User: Which part of the target's surface does this antibody Fv cover?

The target is a LysR family transcriptional regulator from Serratia, possibly just one domain of it: MKLKLNAQPRLPSLKALHTFEVAARCASFTEAAEALNVTLGAVSRQIRHLENELGVELFHRKGNAVTLNETGKRLATDVTRALTLLQKASDRVRPDNSKG

The starting Fv is: VH: EVQLLESGGRLVQPGGSLTLSCAASGFITYLNRLSWLRQAPGKGLEWVSGISYLGDITYYAASVKGRFTISRDNSKNTLYLQMNSLTADDTAVYYCAKHFVVSPGGYYLNYWGQGTLVTVSS VL: DIQMTQSPSTLSASVGDRVNITCRASQSIGNYLAWYQQKPGKAPKFLMYKASKLRTGVPSRFSGSGSGTEFTLTISSLQPDDFATYYCQHNDDSSSTFGQGTKVEIK

Predicted complex (target, then binder):
Amino acid sequence: MKLKLNAQPRLPSLKALHTFEVAARCASFTEAAEALNVTLGAVSRQIRHLENELGVELFHRKGNAVTLNETGKRLATDVTRALTLLQKASDRVRPDNSKG
Amino acid sequence: EVQLLESGGRLVQPGGSLTLSCAASGFITYLNRLSWLRQAPGKGLEWVSGISYLGDITYYAASVKGRFTISRDNSKNTLYLQMNSLTADDTAVYYCAKHFVVSPGGYYLNYWGQGTLVTVSS
Amino acid sequence: DIQMTQSPSTLSASVGDRVNITCRASQSIGNYLAWYQQKPGKAPKFLMYKASKLRTGVPSRFSGSGSGTEFTLTISSLQPDDFATYYCQHNDDSSSTFGQGTKVEIK
């Protein structure tokens, strides 16, 4: 008996996950915006998009500070590993880049 | 809010050993690449060693390779530099620094500690 | 390995002067170059990356130009807070190289 599988499990936007991973390792959303070469508003918008897709908050938003909550820390660890794997897989299929 | 605090610098004799520590806060330490740098009195900056965020890949300047070992304890948010076979050329202020990674390929150093002085003298 | 050479080694200037500092790479590094400012007894401060992009909070009197092998840091109107030593840096994923520094002194 096959389980009631809808196509594949829904995945969050890759752009939102990438933005989230960068924001998680940076000291602030301003630093993340610099690292991604986007506006602070774009970072905030992608984070909100991810939170909406997942149905959870990932950051504490107290006063002027925005810091990862415990759910966010767990997701960041997993997302960092997943994106590293995707990067390695992508690099394997690229033309020879041994010349740097 | 970002803080990097080096410690362990002191006077040691040539041929001696020393371990430096760097306590990190204000960012998720275990998601970040970290480095040690140094500056001899009156001289310029020199990168010494770097370590990946998981600790599985380490890098060394030629001047210290084989003598120095970088490591990290992510449960303590702490970076280490074990220094062996020290010589007078290793006398410097040692800095811990956090990387700011700009894709593609930019590995800049956006936060630095205040440094800890290592003096190698007889 | 890539070597970074700065010039001049020392520069004397007055408040209000335009100051130019040059950094030359031994081979092309595209725009993968950063600038740092260091005052005596203090850790370096990160100023600029990708040759010309200012870190948030750095005054707009600082600007950068260049690509390939030759780069320039410009301070358009020197302020008292700008007397310091400036370093250029190139980094790839396995190593980092700094120029030897340019000290900007009060005339």

Expert: It covers a mostly helical surface with two sides, one running from Ala24 and Arg25 to Asn37, the other from Leu68 to Thr84. Every structure and binding outcome here comes from computation, not from measurement. Numbering is sequential along each chain, and residues labelled VH or VL belong to the binder, all others to the target.

VH CDR-H1 lies against Ala24, Arg25, Leu68 and Lys73, while VH Tyr53 reaches Thr80 and Thr84. VH CDR-H3 meets Glu31, Glu34 and Ala35, and VL CDR-L2 touches Thr30, Glu34 and Asn37.

User: What does VH G55E do? That CDR-H2 glycine has no steady target contact.

Expert: It is predicted to improve binding, so this becomes the working design. VH Glu55 forms a salt bridge with Arg81, and VH Leu54 now rests on Thr80, though VH Tyr53 loses its hydrogen bond to Thr84. Pairing an acid with a previously unused arginine probably explains the gain.

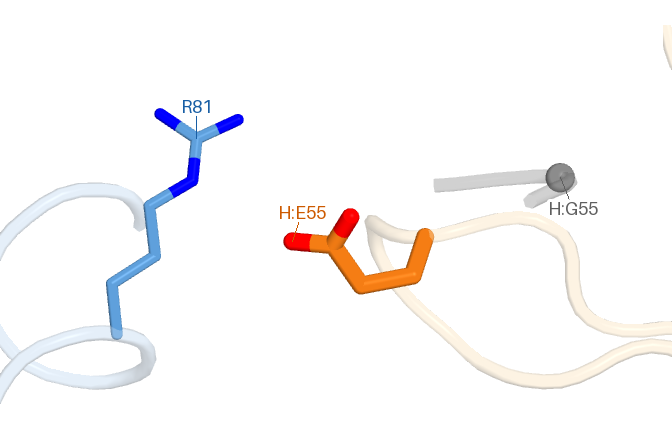
VH G55E beside Arg81, with the old side chain gray, the new one orange and target residues blue. Here and below, any dashes link polar atoms that lie close in one sampled model; some don't hold up in repeat predictions, and the text doesn't count them.

User: And VH G105Y, at a CDR-H3 glycine that also lacks a steady contact?

Expert: Predicted binding is about the same, and the mutation is left out. A few contacts shift elsewhere, but the tyrosine finds no lasting partner.

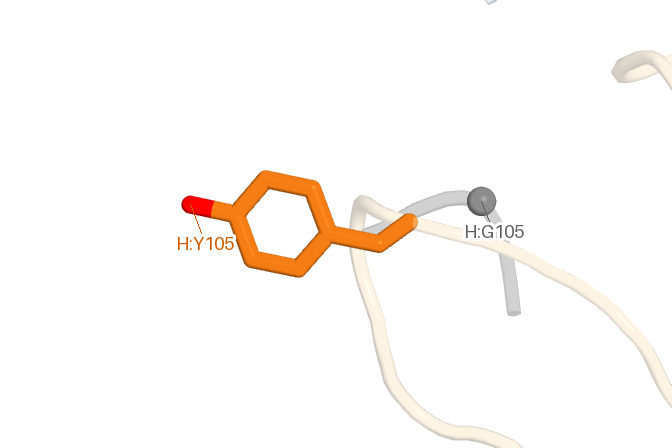
VH G105Y, with no target residue close enough to draw.

User: VH Leu31 packs against Ala24 and Arg25. What about VH L31Q?

Expert: This is predicted to leave binding essentially unchanged, so leucine stays. The pose shifts, with glutamine hydrogen-bonding to the backbones of Ala24 and Leu68 and lying against Thr67 and Leu68. Meanwhile VH Ile28 loses its packing and VH Asn32 its bond to the Arg25 backbone, so gains and losses may cancel.

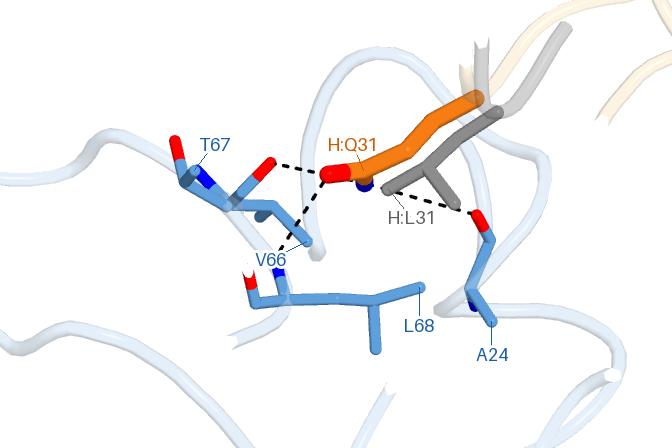
VH L31Q with Ala24, Val66, Thr67 and Leu68.

User: How does VH N110Y / VL R55N fare? VH Asn110 hydrogen-bonds to Glu31, and VL Arg55 grazes Glu34.

Expert: The pair is predicted to impair binding and is dropped. The tyrosine leans on Glu31 without the hydrogen bond, VL Asn55 has no steady contact, and VL Thr56 loses its backbone bond to Glu34. Removing a hydrogen bond and a positive charge beside two acids could be costly, but the mutations' effects cannot be separated.

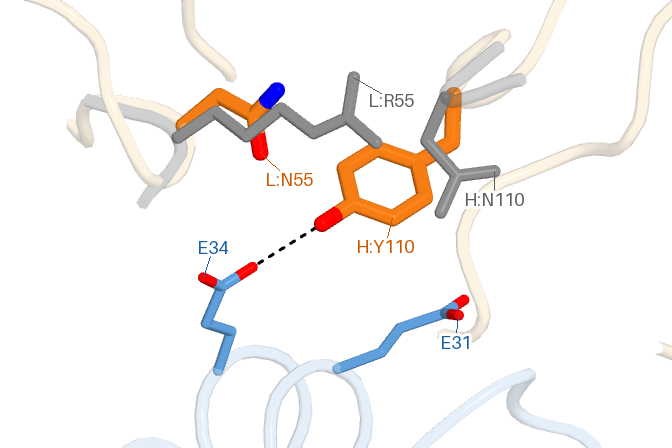
VH N110Y / VL R55N with Glu31 and Glu34.

User: VH Phe100 lies across Glu31, Glu34 and Ala35. What happens with VH F100M?

Expert: No real change in binding is predicted, and phenylalanine remains. Methionine keeps only the Glu31 contact, while VL Tyr49 settles against Glu34, perhaps making up the difference.

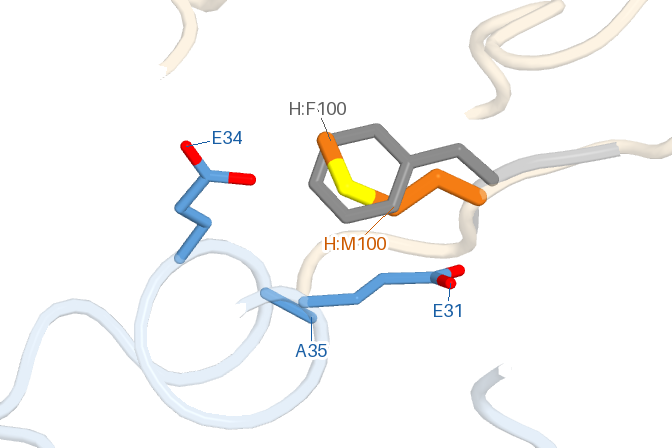
VH F100M with Glu31, Glu34 and Ala35.

User: What about VH K98N, where the lysine has a salt bridge with Glu31?

Expert: That mutation is predicted to impair binding, so the lysine is retained. Asparagine makes no steady contact, and the pose moves. VL Arg55 picks up salt bridges to Glu31 and Glu34, but CDR-H1 loses packing on Ala24 and Lys73. The original charge pair seems to help position the Fv.

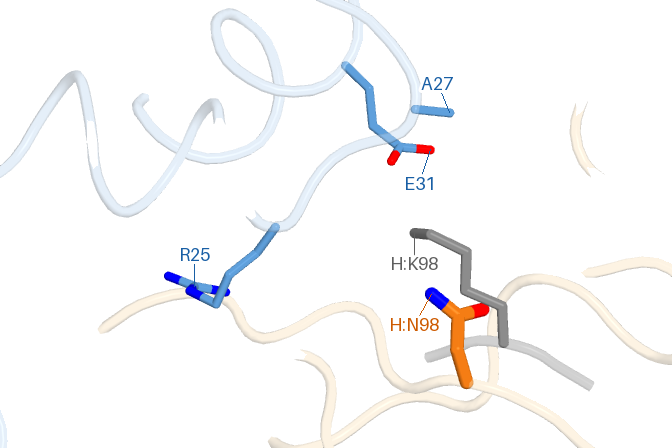
VH K98N with Arg25, Ala27 and Glu31.

User: Consider VH L31I/N110I, replacing the leucine on Ala24 and Arg25 and the asparagine bonded to Glu31.

Expert: This design is predicted to impair binding severely and is discarded. It yields no reliable pose, so its contacts cannot be read. Isoleucine branches closer to the backbone than leucine and cannot make asparagine's side-chain hydrogen bond, but either mutation, or both, could be responsible.

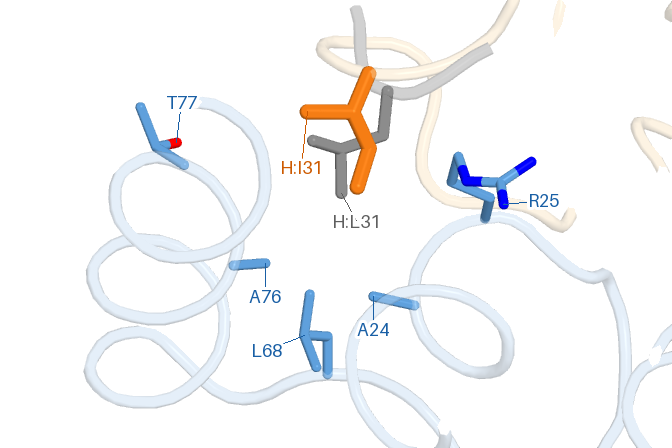
VH L31I with Ala24, Arg25, Leu68, Ala76 and Thr77.

User: What of VH Y53R / VL G30S? The tyrosine rests on Thr80, and the glycine has no steady contact.

Expert: Together they are predicted to improve binding, and both enter the working design. VH Arg53 keeps the Thr80 packing and adds a salt bridge to Glu21, despite the like charge of Arg25 nearby. VL Ser30 gains no steady contact. The salt bridge is the likelier cause, although neither mutation is tested alone.

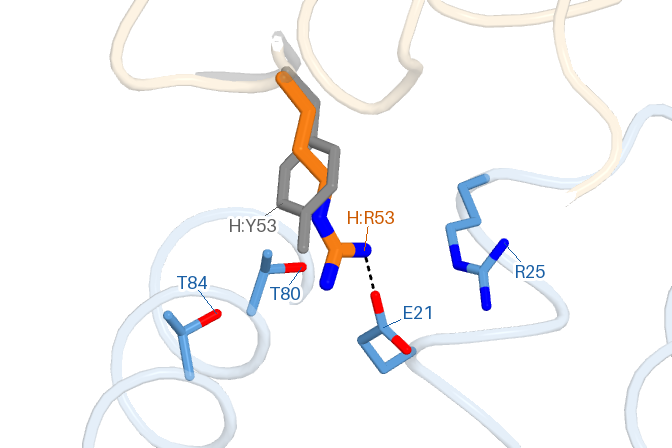
VH Y53R with Glu21, Arg25, Thr80 and Thr84.

User: How about VH F100W/G105Y, changing the ring on Glu31, Glu34 and Ala35 along with the noncontacting glycine?

Expert: The combination is predicted to impair binding and is not kept. Tryptophan covers Glu34 and Ala35 but no longer packs against Glu31, which VH Tyr111 now engages. VL Thr56 loses its packing on Thr30, and VH Tyr105 has no steady partner. The larger ring may fit awkwardly here.

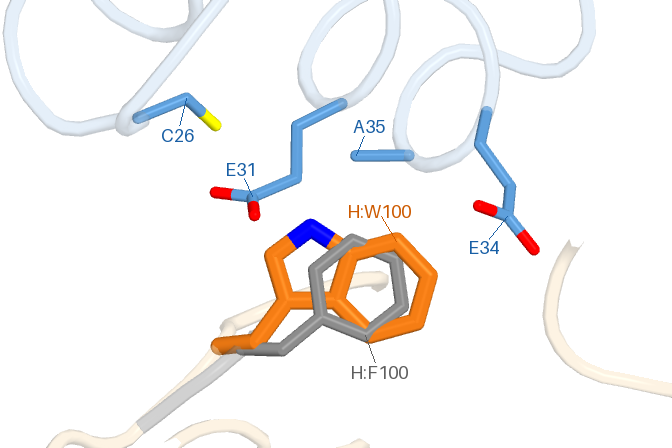
VH F100W with Cys26, Glu31, Glu34 and Ala35.

User: And VH F100W alone, replacing that same phenylalanine?

Expert: By itself it is also predicted to impair binding, so the working design stands. Tryptophan packs on Glu34 and Ala35 and hydrogen-bonds to the Glu31 backbone, but VH Lys98 loses its salt bridge and VH Leu31 its hold on Arg25. Since the smaller methionine is tolerated, excess bulk is a plausible cause.

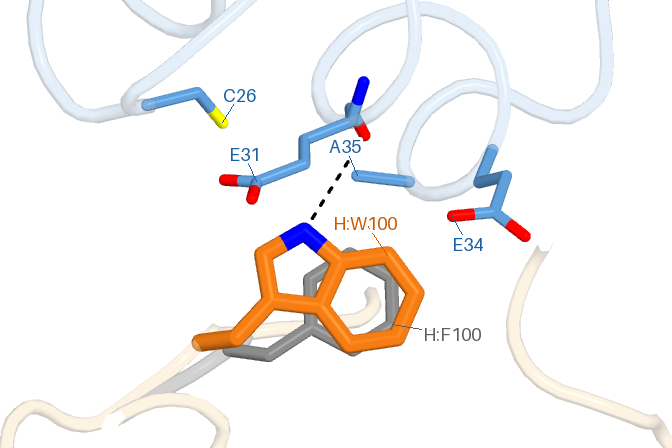
VH F100W on its own, with Cys26, Glu31, Glu34 and Ala35.

User: VL Tyr49 is a framework residue that only brushes Glu34. What does VL Y49F do?

Expert: Removing the hydroxyl is predicted to improve binding, and the working design takes it on. Phenylalanine still only brushes Glu34. Elsewhere, the VH Val101 backbone gains a hydrogen bond to Arg25, and VH Ile28 loses packing on Lys73. The local contacts do not explain the gain, which may be indirect.

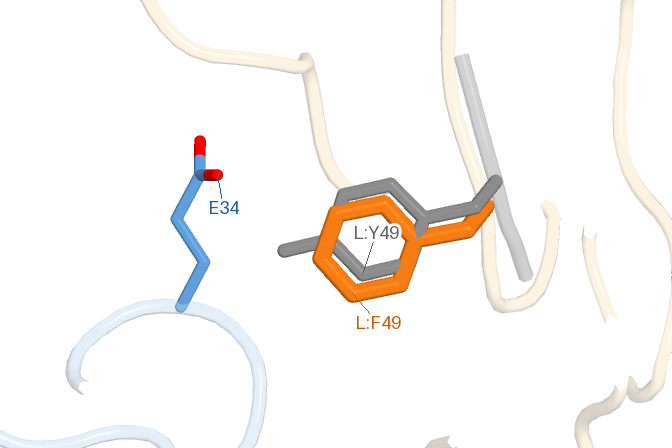
VL Y49F beside Glu34.

User: What about VH I28T/F100W? The isoleucine now lightly touches Ala24, Leu68 and Lys73, and the phenylalanine covers Glu31, Glu34 and Ala35.

Expert: These mutations are predicted to impair binding, and neither is adopted. Threonine packs against Leu68, tryptophan lies on Glu34 and Ala35, and VH Tyr30 gains hydrogen bonds to Thr77 and the Lys73 backbone. However, the VH Lys98 salt bridge and the packing of VH Phe27 on Ala27 and VH Leu31 on Arg25 disappear. Tryptophan alone could account for the decline, leaving threonine's effect unclear.

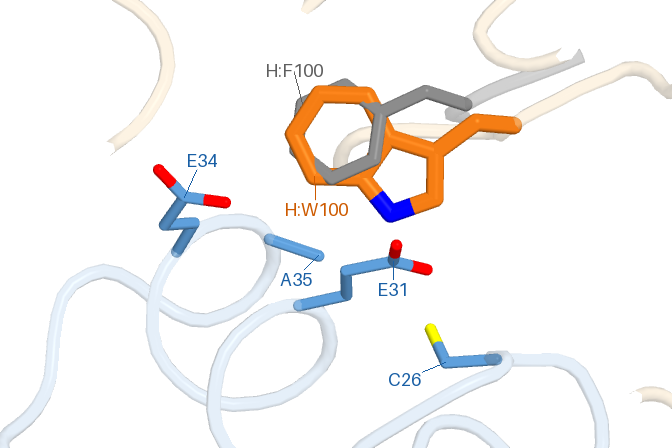
VH F100W from the VH I28T/F100W design, with Cys26, Glu31, Glu34 and Ala35.

User: Neither VH Pro104 nor VH Gly105 holds on to the target. What comes of VH P104R/G105Y?

Expert: Binding is predicted to stay about level, and the working design is unchanged. The arginine just skims Asp91 and Asn97, and the tyrosine makes no steady contact. This part of the loop apparently sits too far out to contribute much.

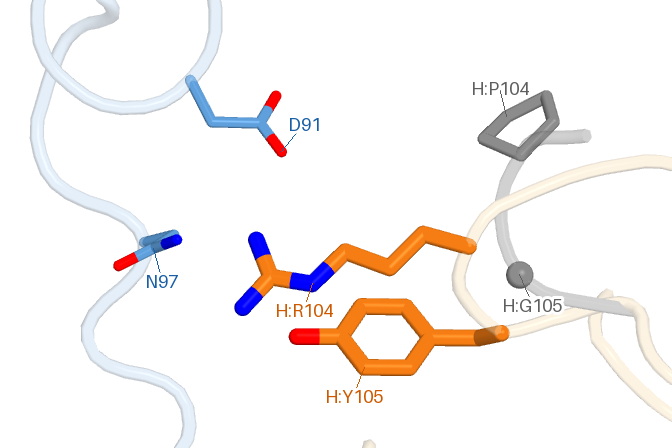
VH P104R/G105Y with Asp91 and Asn97.

User: And VH H99D, at a CDR-H3 histidine without a steady target contact?

Expert: Aspartate there is predicted to impair binding, so histidine stays. The new residue has no steady contact either, yet VH Phe27 loses its packing on Ala27 and VH Leu31 on Arg25. Direct contacts offer no explanation. The acid might disturb the loop or add unwelcome charge in the stretch facing Glu31 and Glu34.

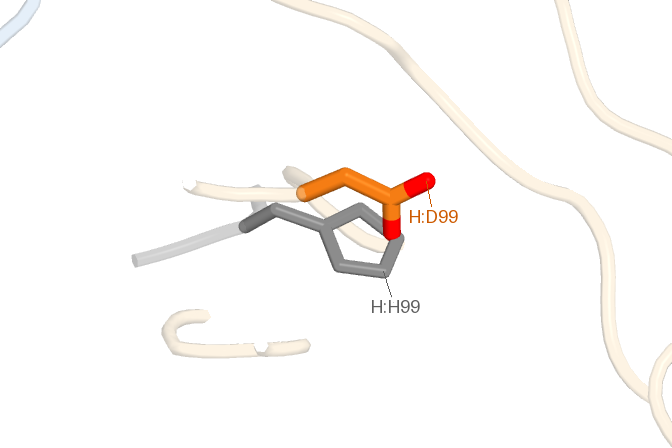
VH H99D, with no target residue near enough to draw.

User: What happens with VH L54E / VL D93E? The leucine packs on Thr80, while the aspartate has no steady contact.

Expert: This pairing is predicted to impair binding and is set aside. VH Glu54 forms a salt bridge with Arg81 but gives up the Thr80 packing, and VL Glu93 stays off the target. With VH Glu55 next door, a second acid may be worth less than the leucine, though a VL contribution cannot be excluded.

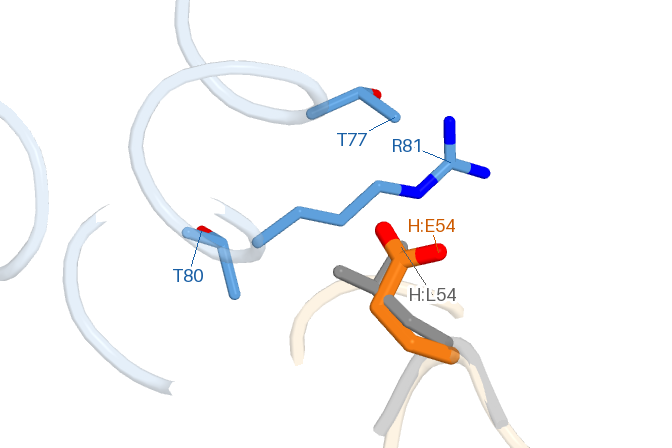
VH L54E with Thr77, Thr80 and Arg81.

User: What about VH L31F / VL S28F? The leucine sits on Ala24 and Arg25, and the serine has no steady contact.

Expert: The two are predicted to impair binding, and both are left out. VH Phe31 leaves Ala24 and spreads across Arg25, Leu68, Lys73, Ala76 and Thr77, while VL Phe28 finds no partner. Broader contact need not mean a better fit, but the decline cannot be assigned to one mutation.

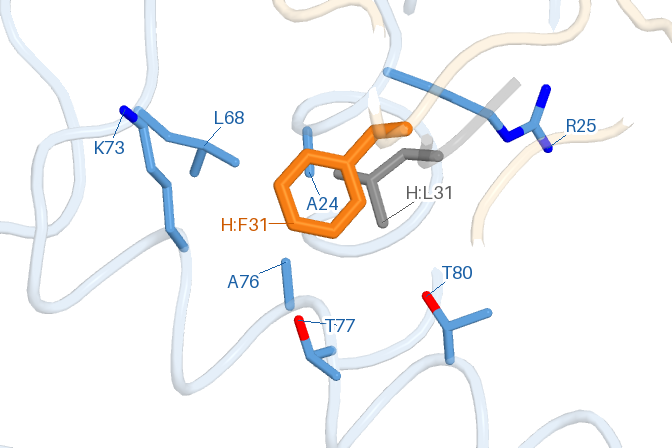
VH L31F with Ala24, Arg25, Leu68, Lys73, Ala76, Thr77 and Thr80.

User: Which design is best overall, and what does this target want from a binder?

Expert: The best carries VH Y53R/G55E and VL G30S/Y49F. It has a confidently modelled interface and is predicted to improve binding greatly over the start.

Its sequence is: VH: EVQLLESGGRLVQPGGSLTLSCAASGFITYLNRLSWLRQAPGKGLEWVSGISRLEDITYYAASVKGRFTISRDNSKNTLYLQMNSLTADDTAVYYCAKHFVVSPGGYYLNYWGQGTLVTVSS VL: DIQMTQSPSTLSASVGDRVNITCRASQSISNYLAWYQQKPGKAPKFLMFKASKLRTGVPSRFSGSGSGTEFTLTISSLQPDDFATYYCQHNDDSSSTFGQGTKVEIK

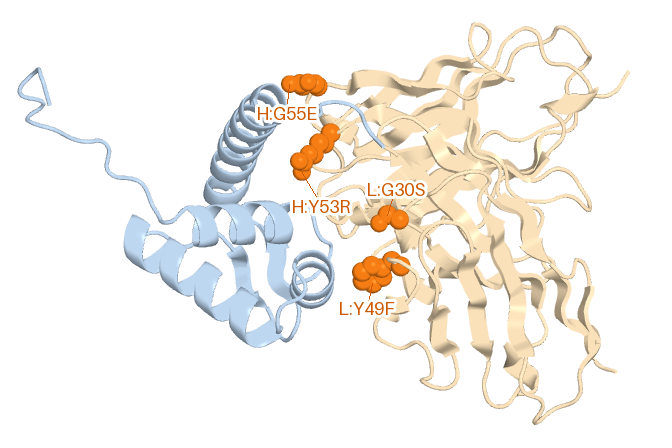
The final complex, with the target pale blue, the binder pale orange and side chains that differ from the start as orange spheres.

The predictions favor matching the target's charges while preserving packing. Glu31 is best served by the positive VH Lys98 and the hydrogen-bonding VH Asn110, and Glu21 by VH Arg53. An acid at VH 55 is favored too, although its salt bridge to Arg81 is not among the final model's steady contacts.

Around Ala24 and Arg25, they favor keeping VH Leu31, with glutamine tolerated, alongside hydrogen bonds from VH Asn32 and the VH Val101 backbone. VH Phe27 covers Ala27, VH Leu54 covers Thr80, and the small polar VL Thr56 bonds to Glu34. Phenylalanine or methionine suits VH 100, and phenylalanine is preferred to tyrosine at VL 49.

The predictions argue against tryptophan at VH 100, aspartate at VH 99 and losing the charge at VH 98. Less certainly, because they appear only in paired mutations, they disfavor isoleucine or phenylalanine at VH 31, isoleucine or tyrosine at VH 110, and glutamate at VH 54. Larger side chains at VH 104 and 105 bring no predicted benefit.